A leucine in a loop of the target, an Immunity protein 35 domain-containing protein, sat among side chains from two helices of a 68-residue minibinder. The structures and binding outcomes described here were all computed, with no experimental measurement behind them.

Target sequence: MQLEKELDIAEISAALHPKRRIVVLQREDGLYTYAEQYHYVSHYEGKIIAEGWATLPSDDIFSTSEIAETEGRAAFSRRYGVAY

Starting binder: NELKKLIEFFYENPGIRKFKRFIYNEVKKMGLDFESLKREIRRLLSDLSKNKQDEIILMFRALFREFQ

This is the structural model for those sequences.
């Protein structure tokens, strides 16, 4: 998978990890998908030991990055009930 | 419940490679496939909203795809 586009970070207060975004990825076969990412800060013994963006599974495949972006925005808006 | 505690630690502290492998192995030792684990997440974490349960389920789907 190769990063094609990062969409804007949204703050979803009701989510377990509130910082969320959609990314558009190019697959190895040249087709496109979208994925939701969340930002994490993970602790062990009171110290931050990991932080970054984690990618949730992406199953839908699209012929263009533009279609993947449109579908990703729609899915995000439906899931969280927000304009995105 | 030991499974519930494991699930809660994972969703609170994702991205720790050693713990992801440990979690996967513990779930496997319990004889759970992903569909069974999904049912356990909904049962054990029923006090969370459906959206939060779905979020945790997606985190575990990614975990299973990594180690399966």
């Amino acid at each position: 998978m190769q990063l094609e586009k990062e969409l804007d970070i949204a703050e979803i207060s009701a989510a377990l990890h509130p910082k969320r975004r959609i990314v558009v990825l190019q697959r190895e076969d040249g087709l496109y998908t979208y994925a939701e990412q969340y930002h994490y800060v993970s602790h062990y013994e009171g110290k931050i030991i990991a932080e970054g963006w984690a990618t949730l599974p992406s199953d839908d495949i699209f012929s263009t990055s533009e279609i993947a972006e449109t579908e990703g925005r729609a899915a995000f808006s439906r899931r969280y009930g927000v304009a995105y | 419940n030991e499974l519930k505690k494991l699930i809660e630690f994972f969703y609170e502290n994702p991205g720790i490679r050693k713990f992801k492998r440990f979690i996967y192995n513990e779930v496997k030792k319990m004889g759970l496939d992903f569909e069974s684990l999904k049912r356990e997440i909904r049962r054990l974490l029923s006090d969370l909203s459906k959206n939060k349960q779905d979020e945790i389920i997606l985190m575990f789907r990614a975990l299973f795809r990594e180690f399966q």

That leucine, L16, touched binder Y11 in helix 1 and K52, E55 and I56 in helix 4. Helix 4 continued past target P57 and D59, while a binder loop carrying N13, P14 and I16 lay against the target's strands. Each variant was made from the best design so far, called the template, and compared with it.

With the E55F swap in helix 4, the complex was predicted to form far less readily. Binder E55 had hydrogen-bonded to the backbone of target L16 and formed a salt bridge with target R20. A phenyl ring can do neither, which may be why no reliable binding arrangement emerged.

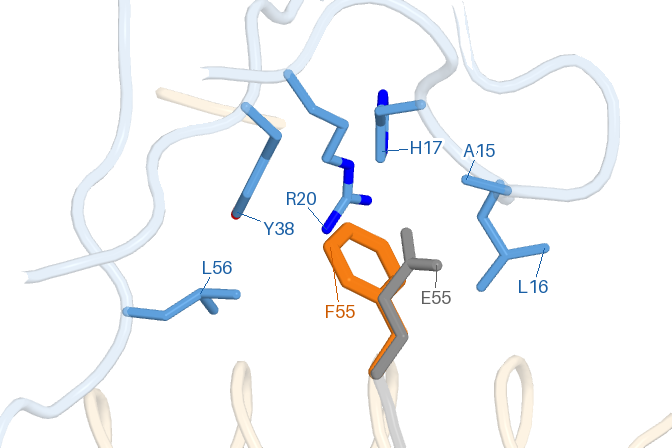
E55F overlaid on the template's pose, with the old side chain gray, the new one orange and target residues, including L16 and R20, blue. In every panel, a dashed line is a polar contact in that particular model; the text follows the consensus of the predictions, so the two can differ.

Relative to the template, E55G made the modelled interaction much weaker, and the binder could not be placed with confidence. Glycine adds no bulk, so the loss of the glutamate's contacts seemed a better explanation for both swaps than crowding.

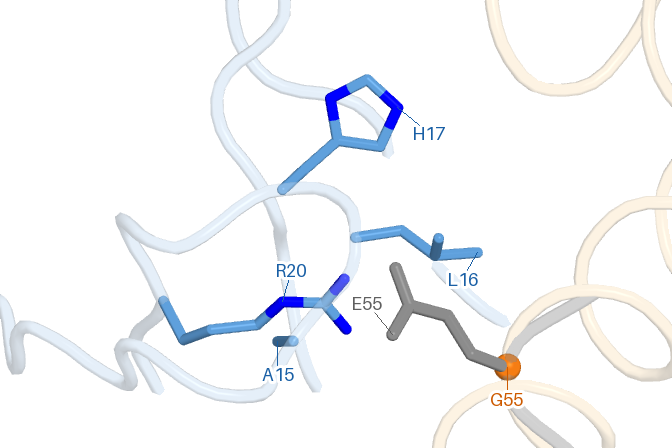
E55G overlaid on the template's pose, beside target A15, L16, H17 and R20.

Following N13Q in the binder loop, the complex showed essentially unchanged predicted binding. Glutamine, a slightly longer amide, kept asparagine's contact with target S42 and its hydrogen bond to the backbone of target H43. Extra packing against H43 brought no evident benefit, and the template stayed.

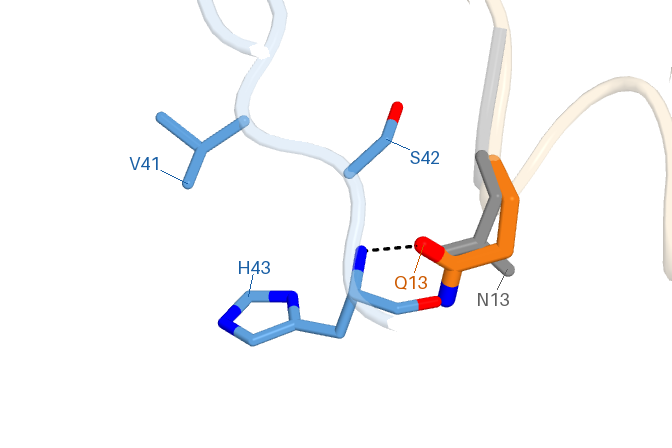
N13Q beside target V41, S42 and H43.

R61E in helix 4 gave what was predicted to be a better binder, and it became the template. Both side chains rested against target P57, but a salt bridge with target D59 gave way to neighbouring negative charges, so the local contacts did not explain the gain.

Elsewhere, binder I16 reached target A50 and binder M59 reached target H17, while binder Y11 left target L16. Binder N13 traded its earlier contacts for a hydrogen bond to target S42. A shift in the overall fit may have outweighed the repulsion.

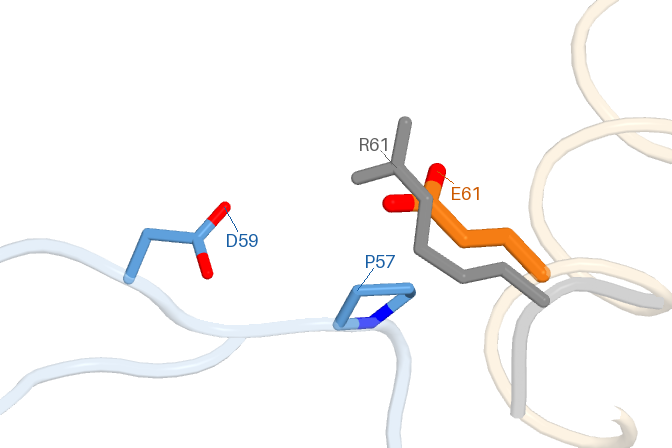
R61E beside target P57 and D59.

For the E55D/R65K variant, both in helix 4, predicted binding deteriorated. The shorter aspartate formed salt bridges with target R20 and R79, but lost the packing on target A15 and L16 and the hydrogen bond to the L16 backbone. It also lay near the like charge of target E36. Binder K65 only grazed target P57 and D59, where arginine had packed and formed a salt bridge. Either swap could have been responsible.

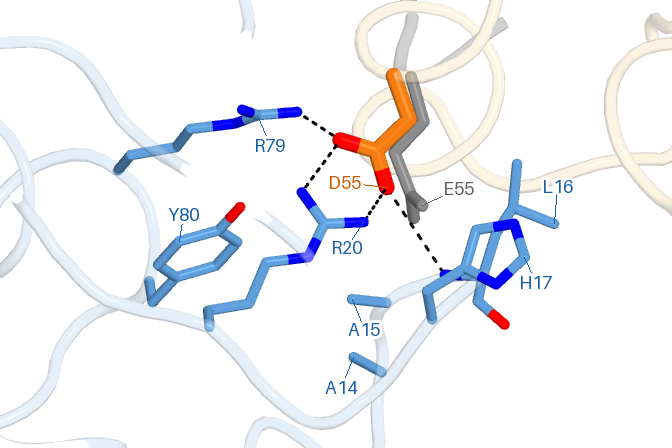
E55D among target residues including L16, R20 and R79.

Predicted affinity after P14M in the binder loop was severely compromised. Proline had nestled against target Y38 and Y40, whereas the methionine variant yielded no dependable pose. Proline's compact ring probably suited those aromatic faces while also holding the loop in shape.

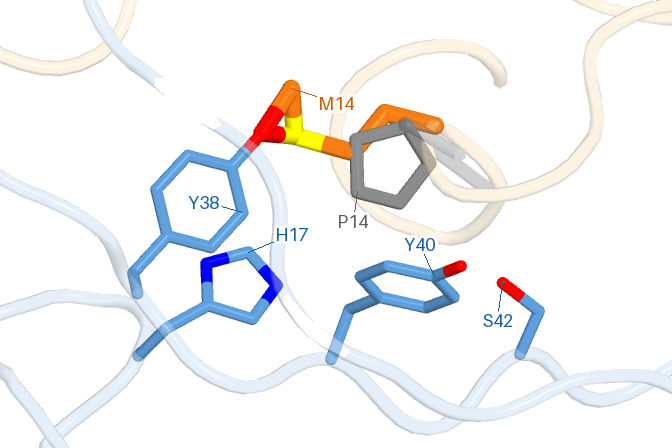
P14M beside target H17, Y38, Y40 and S42.

When the binder underwent N13F, its complex was expected to form more readily, and the swap was carried forward. A hydrogen bond to target S42 was replaced by packing across target S42, H43 and I49, a strand surface that a broad ring could plausibly cover. Binder Y11 also gained packing on target L16 and H17 and a hydrogen bond to the L16 backbone, so the benefit may have been partly indirect.

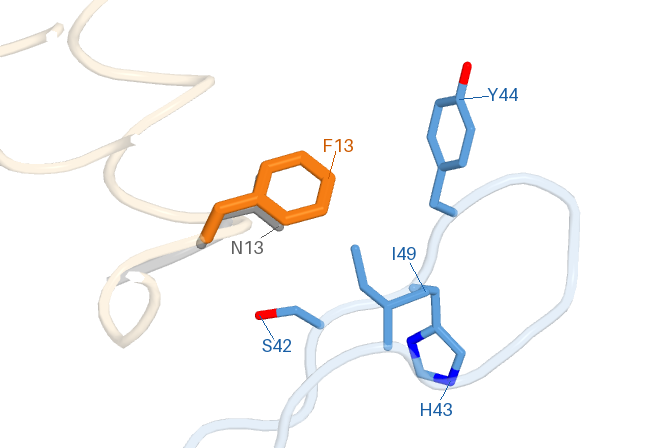
N13F beside target S42, H43, Y44 and I49.

Compared with that template, Y11I/N51L made the computed interaction stronger, and both swaps were kept. In helix 1, isoleucine still touched target L16 and retained the main-chain hydrogen bond to target H17, but gave up tyrosine's other contacts. Binder E12 also lost a hydrogen bond to the target H43 backbone. In helix 4, N51 had made no lasting contact, whereas leucine settled against target A15 and Y80. That new hydrophobic patch was a plausible source of the gain, although the paired swaps could not be credited separately.

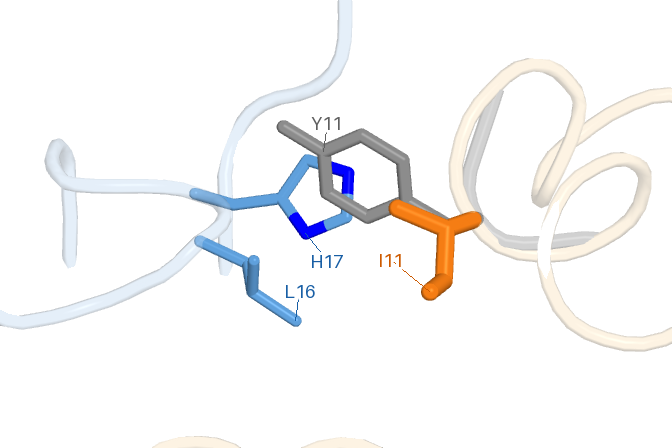
Y11I beside target L16 and H17.

After L48K/K52I, the complex showed about the same modelled binding, and neither swap was kept. Binder position 48, in a loop, had no consistent contact with the target in either form. In helix 4, isoleucine leaned on target L16 as lysine had, suggesting that this contact needed only a stretch of hydrocarbon.

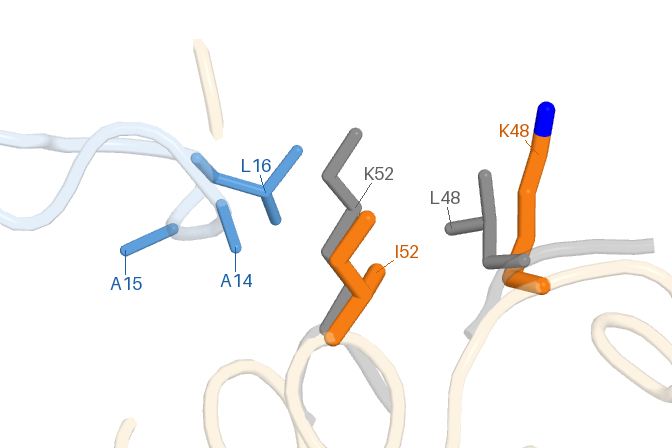
L48K/K52I with target A14, A15 and L16.

P14E was predicted to give a poorer binder than the template. Glutamate still lay against target Y38 and Y40 and added hydrogen bonds to target H17 and Y38. However, binder I11 lost its main-chain bond to H17, and binder F13 moved off target S42 and H43 toward Y44. Removing proline probably rearranged the loop at a cost the new bonds did not repay.

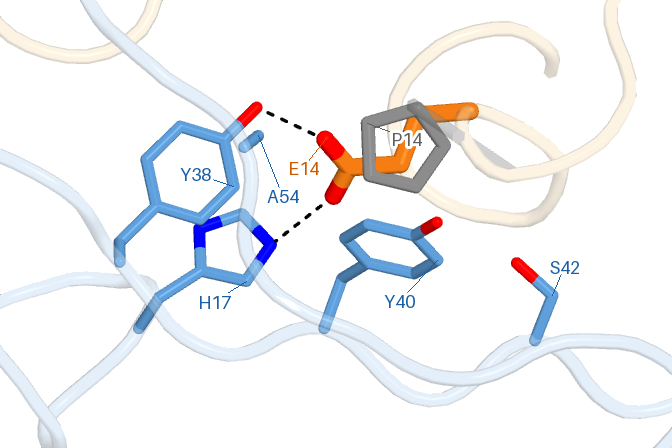
P14E among target residues including H17, Y38 and Y40.

For the I11T variant, predicted binding persisted much as before, leaving the template in place. The smaller, more polar threonine lost touch with target L16 but kept the hydrogen bond to target H17, which comes from the binder's main chain. Binder E55 gained a hydrogen bond to H17, possibly in compensation.

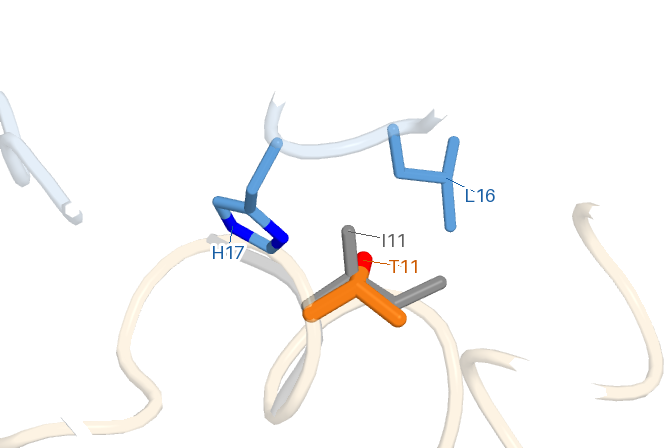
I11T beside target L16 and H17.

Computed affinity for E61M was effectively unaltered, and glutamate stayed. Methionine kept the contact with target P57 while removing the negative charge beside target D59. The repulsion therefore seemed to cost little, and the earlier R61E gain may have owed more to losing arginine than to gaining an acid.

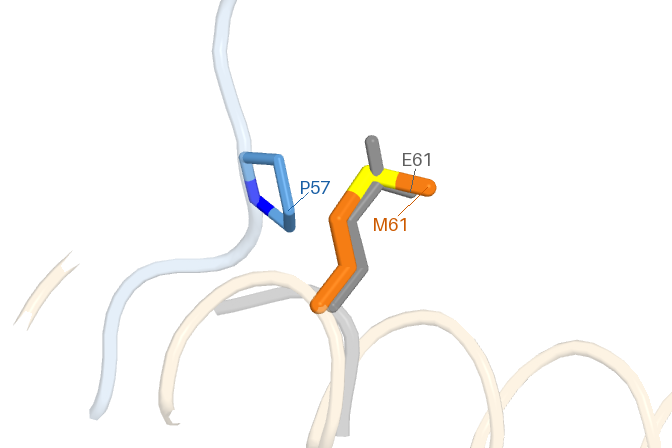
E61M beside target P57.

With the reversal F13N, the complex was predicted to form about as readily, so the template kept phenylalanine. Packing on target S42, H43 and I49 reverted to a hydrogen bond with S42. The ring's earlier advantage may have depended on its surroundings, since binder Y11, which had gained contacts alongside it, had by then been replaced.

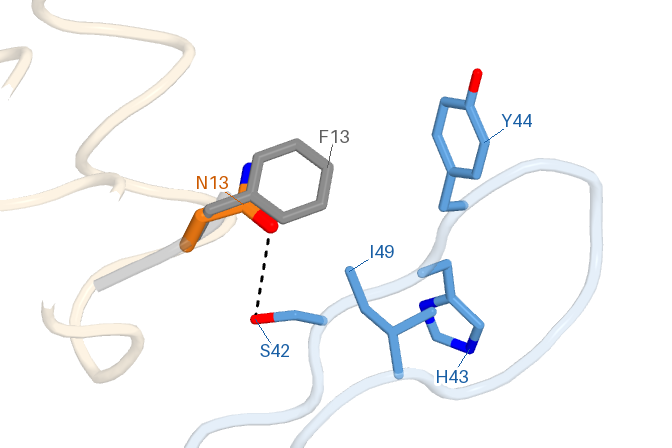
F13N beside target S42, H43, Y44 and I49.

Relative to the template, E55I/E61W made the predicted interaction far weaker, with no trustworthy placement of the binder. In the template, binder E55 hydrogen-bonded to the backbones of target L16 and H17 and paired with target R20, none of which isoleucine can do. That loss was the likelier cause, given the other swaps at 55, though a bulky tryptophan near target P57 might have contributed.

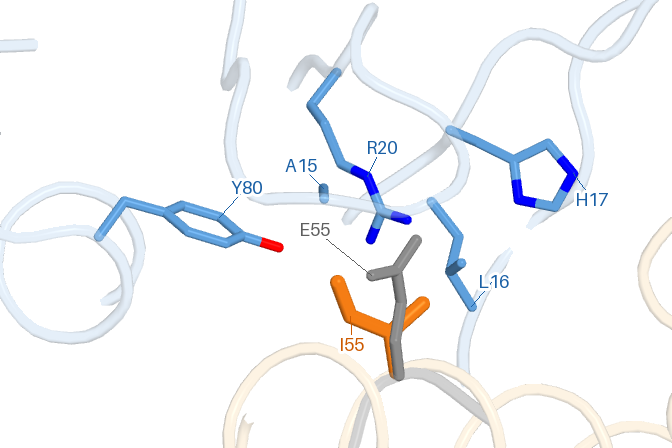
E55I overlaid on the template's pose, near target L16, H17 and R20.

Following A62Y in helix 4, the complex showed no real change in computed binding, and alanine was retained. Tyrosine extended the contact from target P57 to T55 and L56, while binder R65 lost its packing on P57. There appeared to be room for a ring here, but little net reward for filling it.

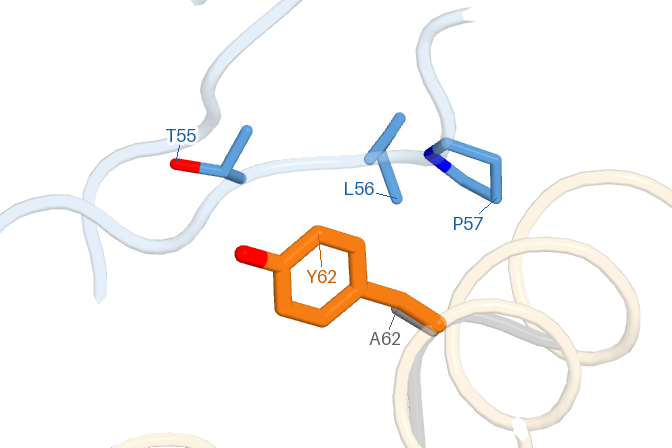
A62Y beside target T55, L56 and P57.

R17E in helix 2 gave a binder predicted to be on par with the template, and it was not adopted. Neither side chain engaged the target steadily, which probably explains why reversing the charge mattered so little.

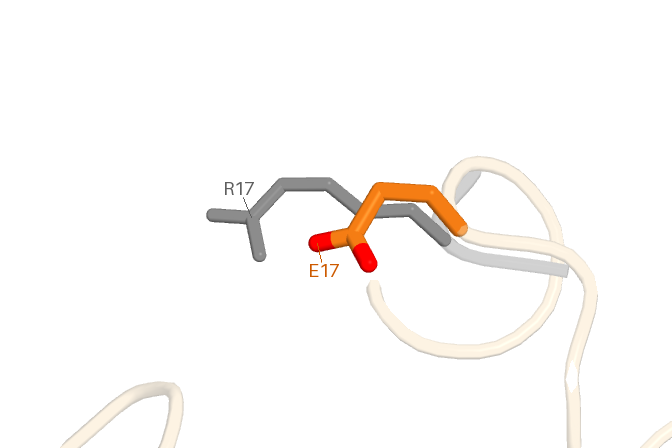
R17E, with no target residue near enough to be drawn.

For the I11F variant, binding was expected to hold steady, and isoleucine remained. Phenylalanine preserved the contact with target L16 and the main-chain bond to target H17, and added packing on H17. With threonine, isoleucine and phenylalanine faring alike, binder position 11 looked tolerant.

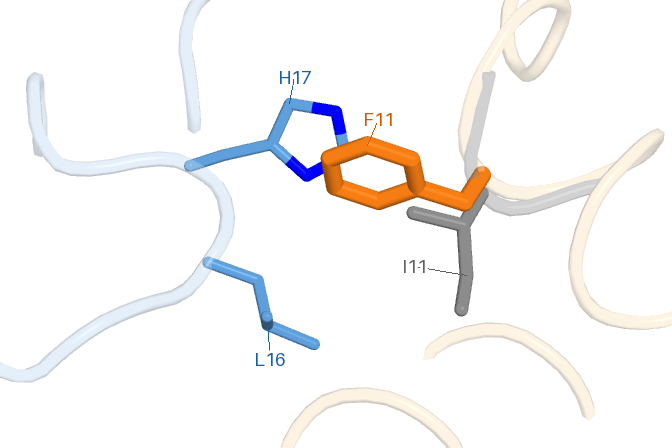
I11F beside target L16 and H17.

Modelled affinity for K52L/E55K was heavily compromised, and no convincing complex emerged. Binder K52 had rested on target L16, a role isoleucine had also filled, so leucine seemed the lesser suspect. Lysine at 55 would have replaced the acidic partner of target R20 with a positive charge that cannot accept backbone hydrogen bonds.

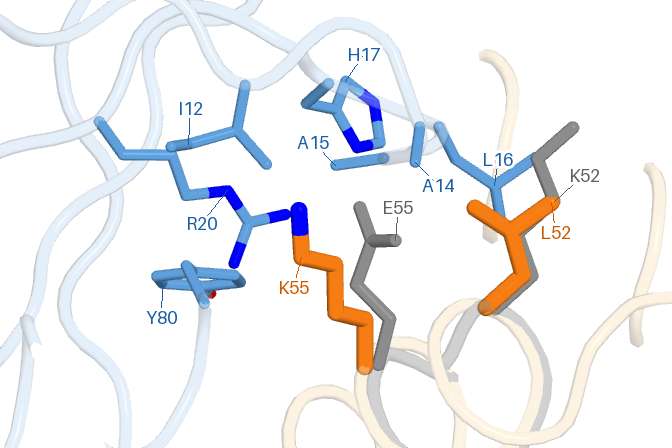
K52L/E55K overlaid on the template's pose, near target A15, L16, H17 and R20.

When E55F was made in the current template, the complex was predicted to form less readily. This time a pose was obtained, with the ring against target R20, but the salt bridge, the backbone hydrogen bonds and the packing on target A15 and L16 were gone. Contact with the arginine apparently could not replace that network.

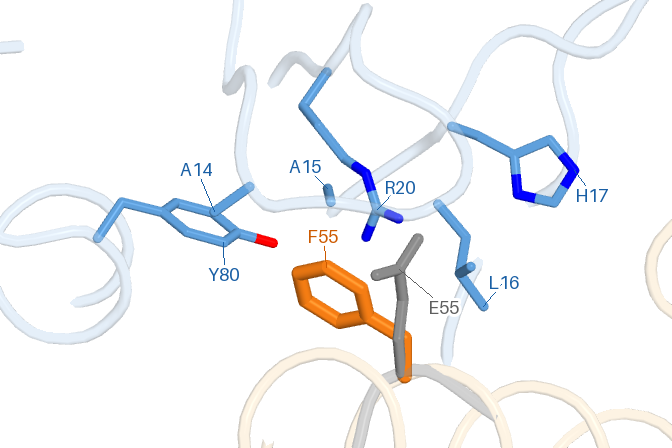
E55F among target residues including L16, H17, R20 and Y80.

The best design overall carried Y11I/N13F/N51L/R61E. It was predicted to bind far better than the start, with a confidently modelled interface.

Final binder: NELKKLIEFFIEFPGIRKFKRFIYNEVKKMGLDFESLKREIRRLLSDLSKLKQDEIILMFEALFREFQ

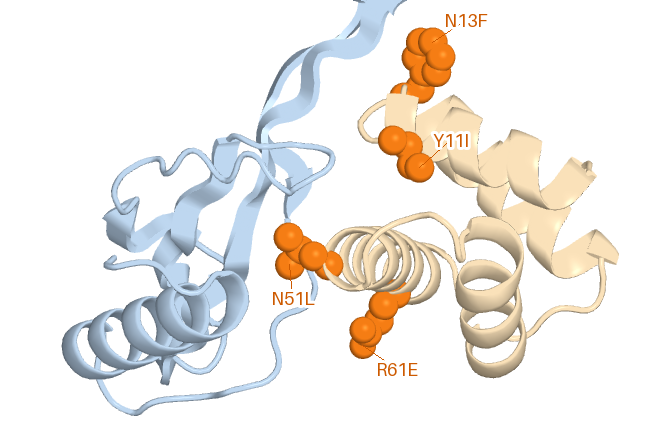
The final complex, with the target pale blue, the binder pale orange and side chains that differ from the start as orange spheres.

Above all, the predictions favored glutamate at binder position 55, where it appeared to have both the charge to pair with target R20 and the reach to bond to the backbone of target L16 and H17. They also favored proline at binder position 14, against target Y38 and Y40. Around these anchors, the preferred design used nonpolar packing: binder L51 on target A15 and Y80, binder I56 on target L16, binder I16 on target I49 and A50, and binder L58 on target L56 and P57. Of these, only position 51 was varied, and never alone.

At binder position 61, glutamate was preferred to arginine despite the lost salt bridge, and methionine did as well as glutamate, while binder R65 remained the partner of target D59. Phenylalanine at binder position 13 helped in one setting but only matched asparagine in another, and binder positions 11, 17, 48, 52 and 62 tolerated change. The predictions argued against replacing binder E55 or P14, even with residues that offered new salt bridges or hydrogen bonds.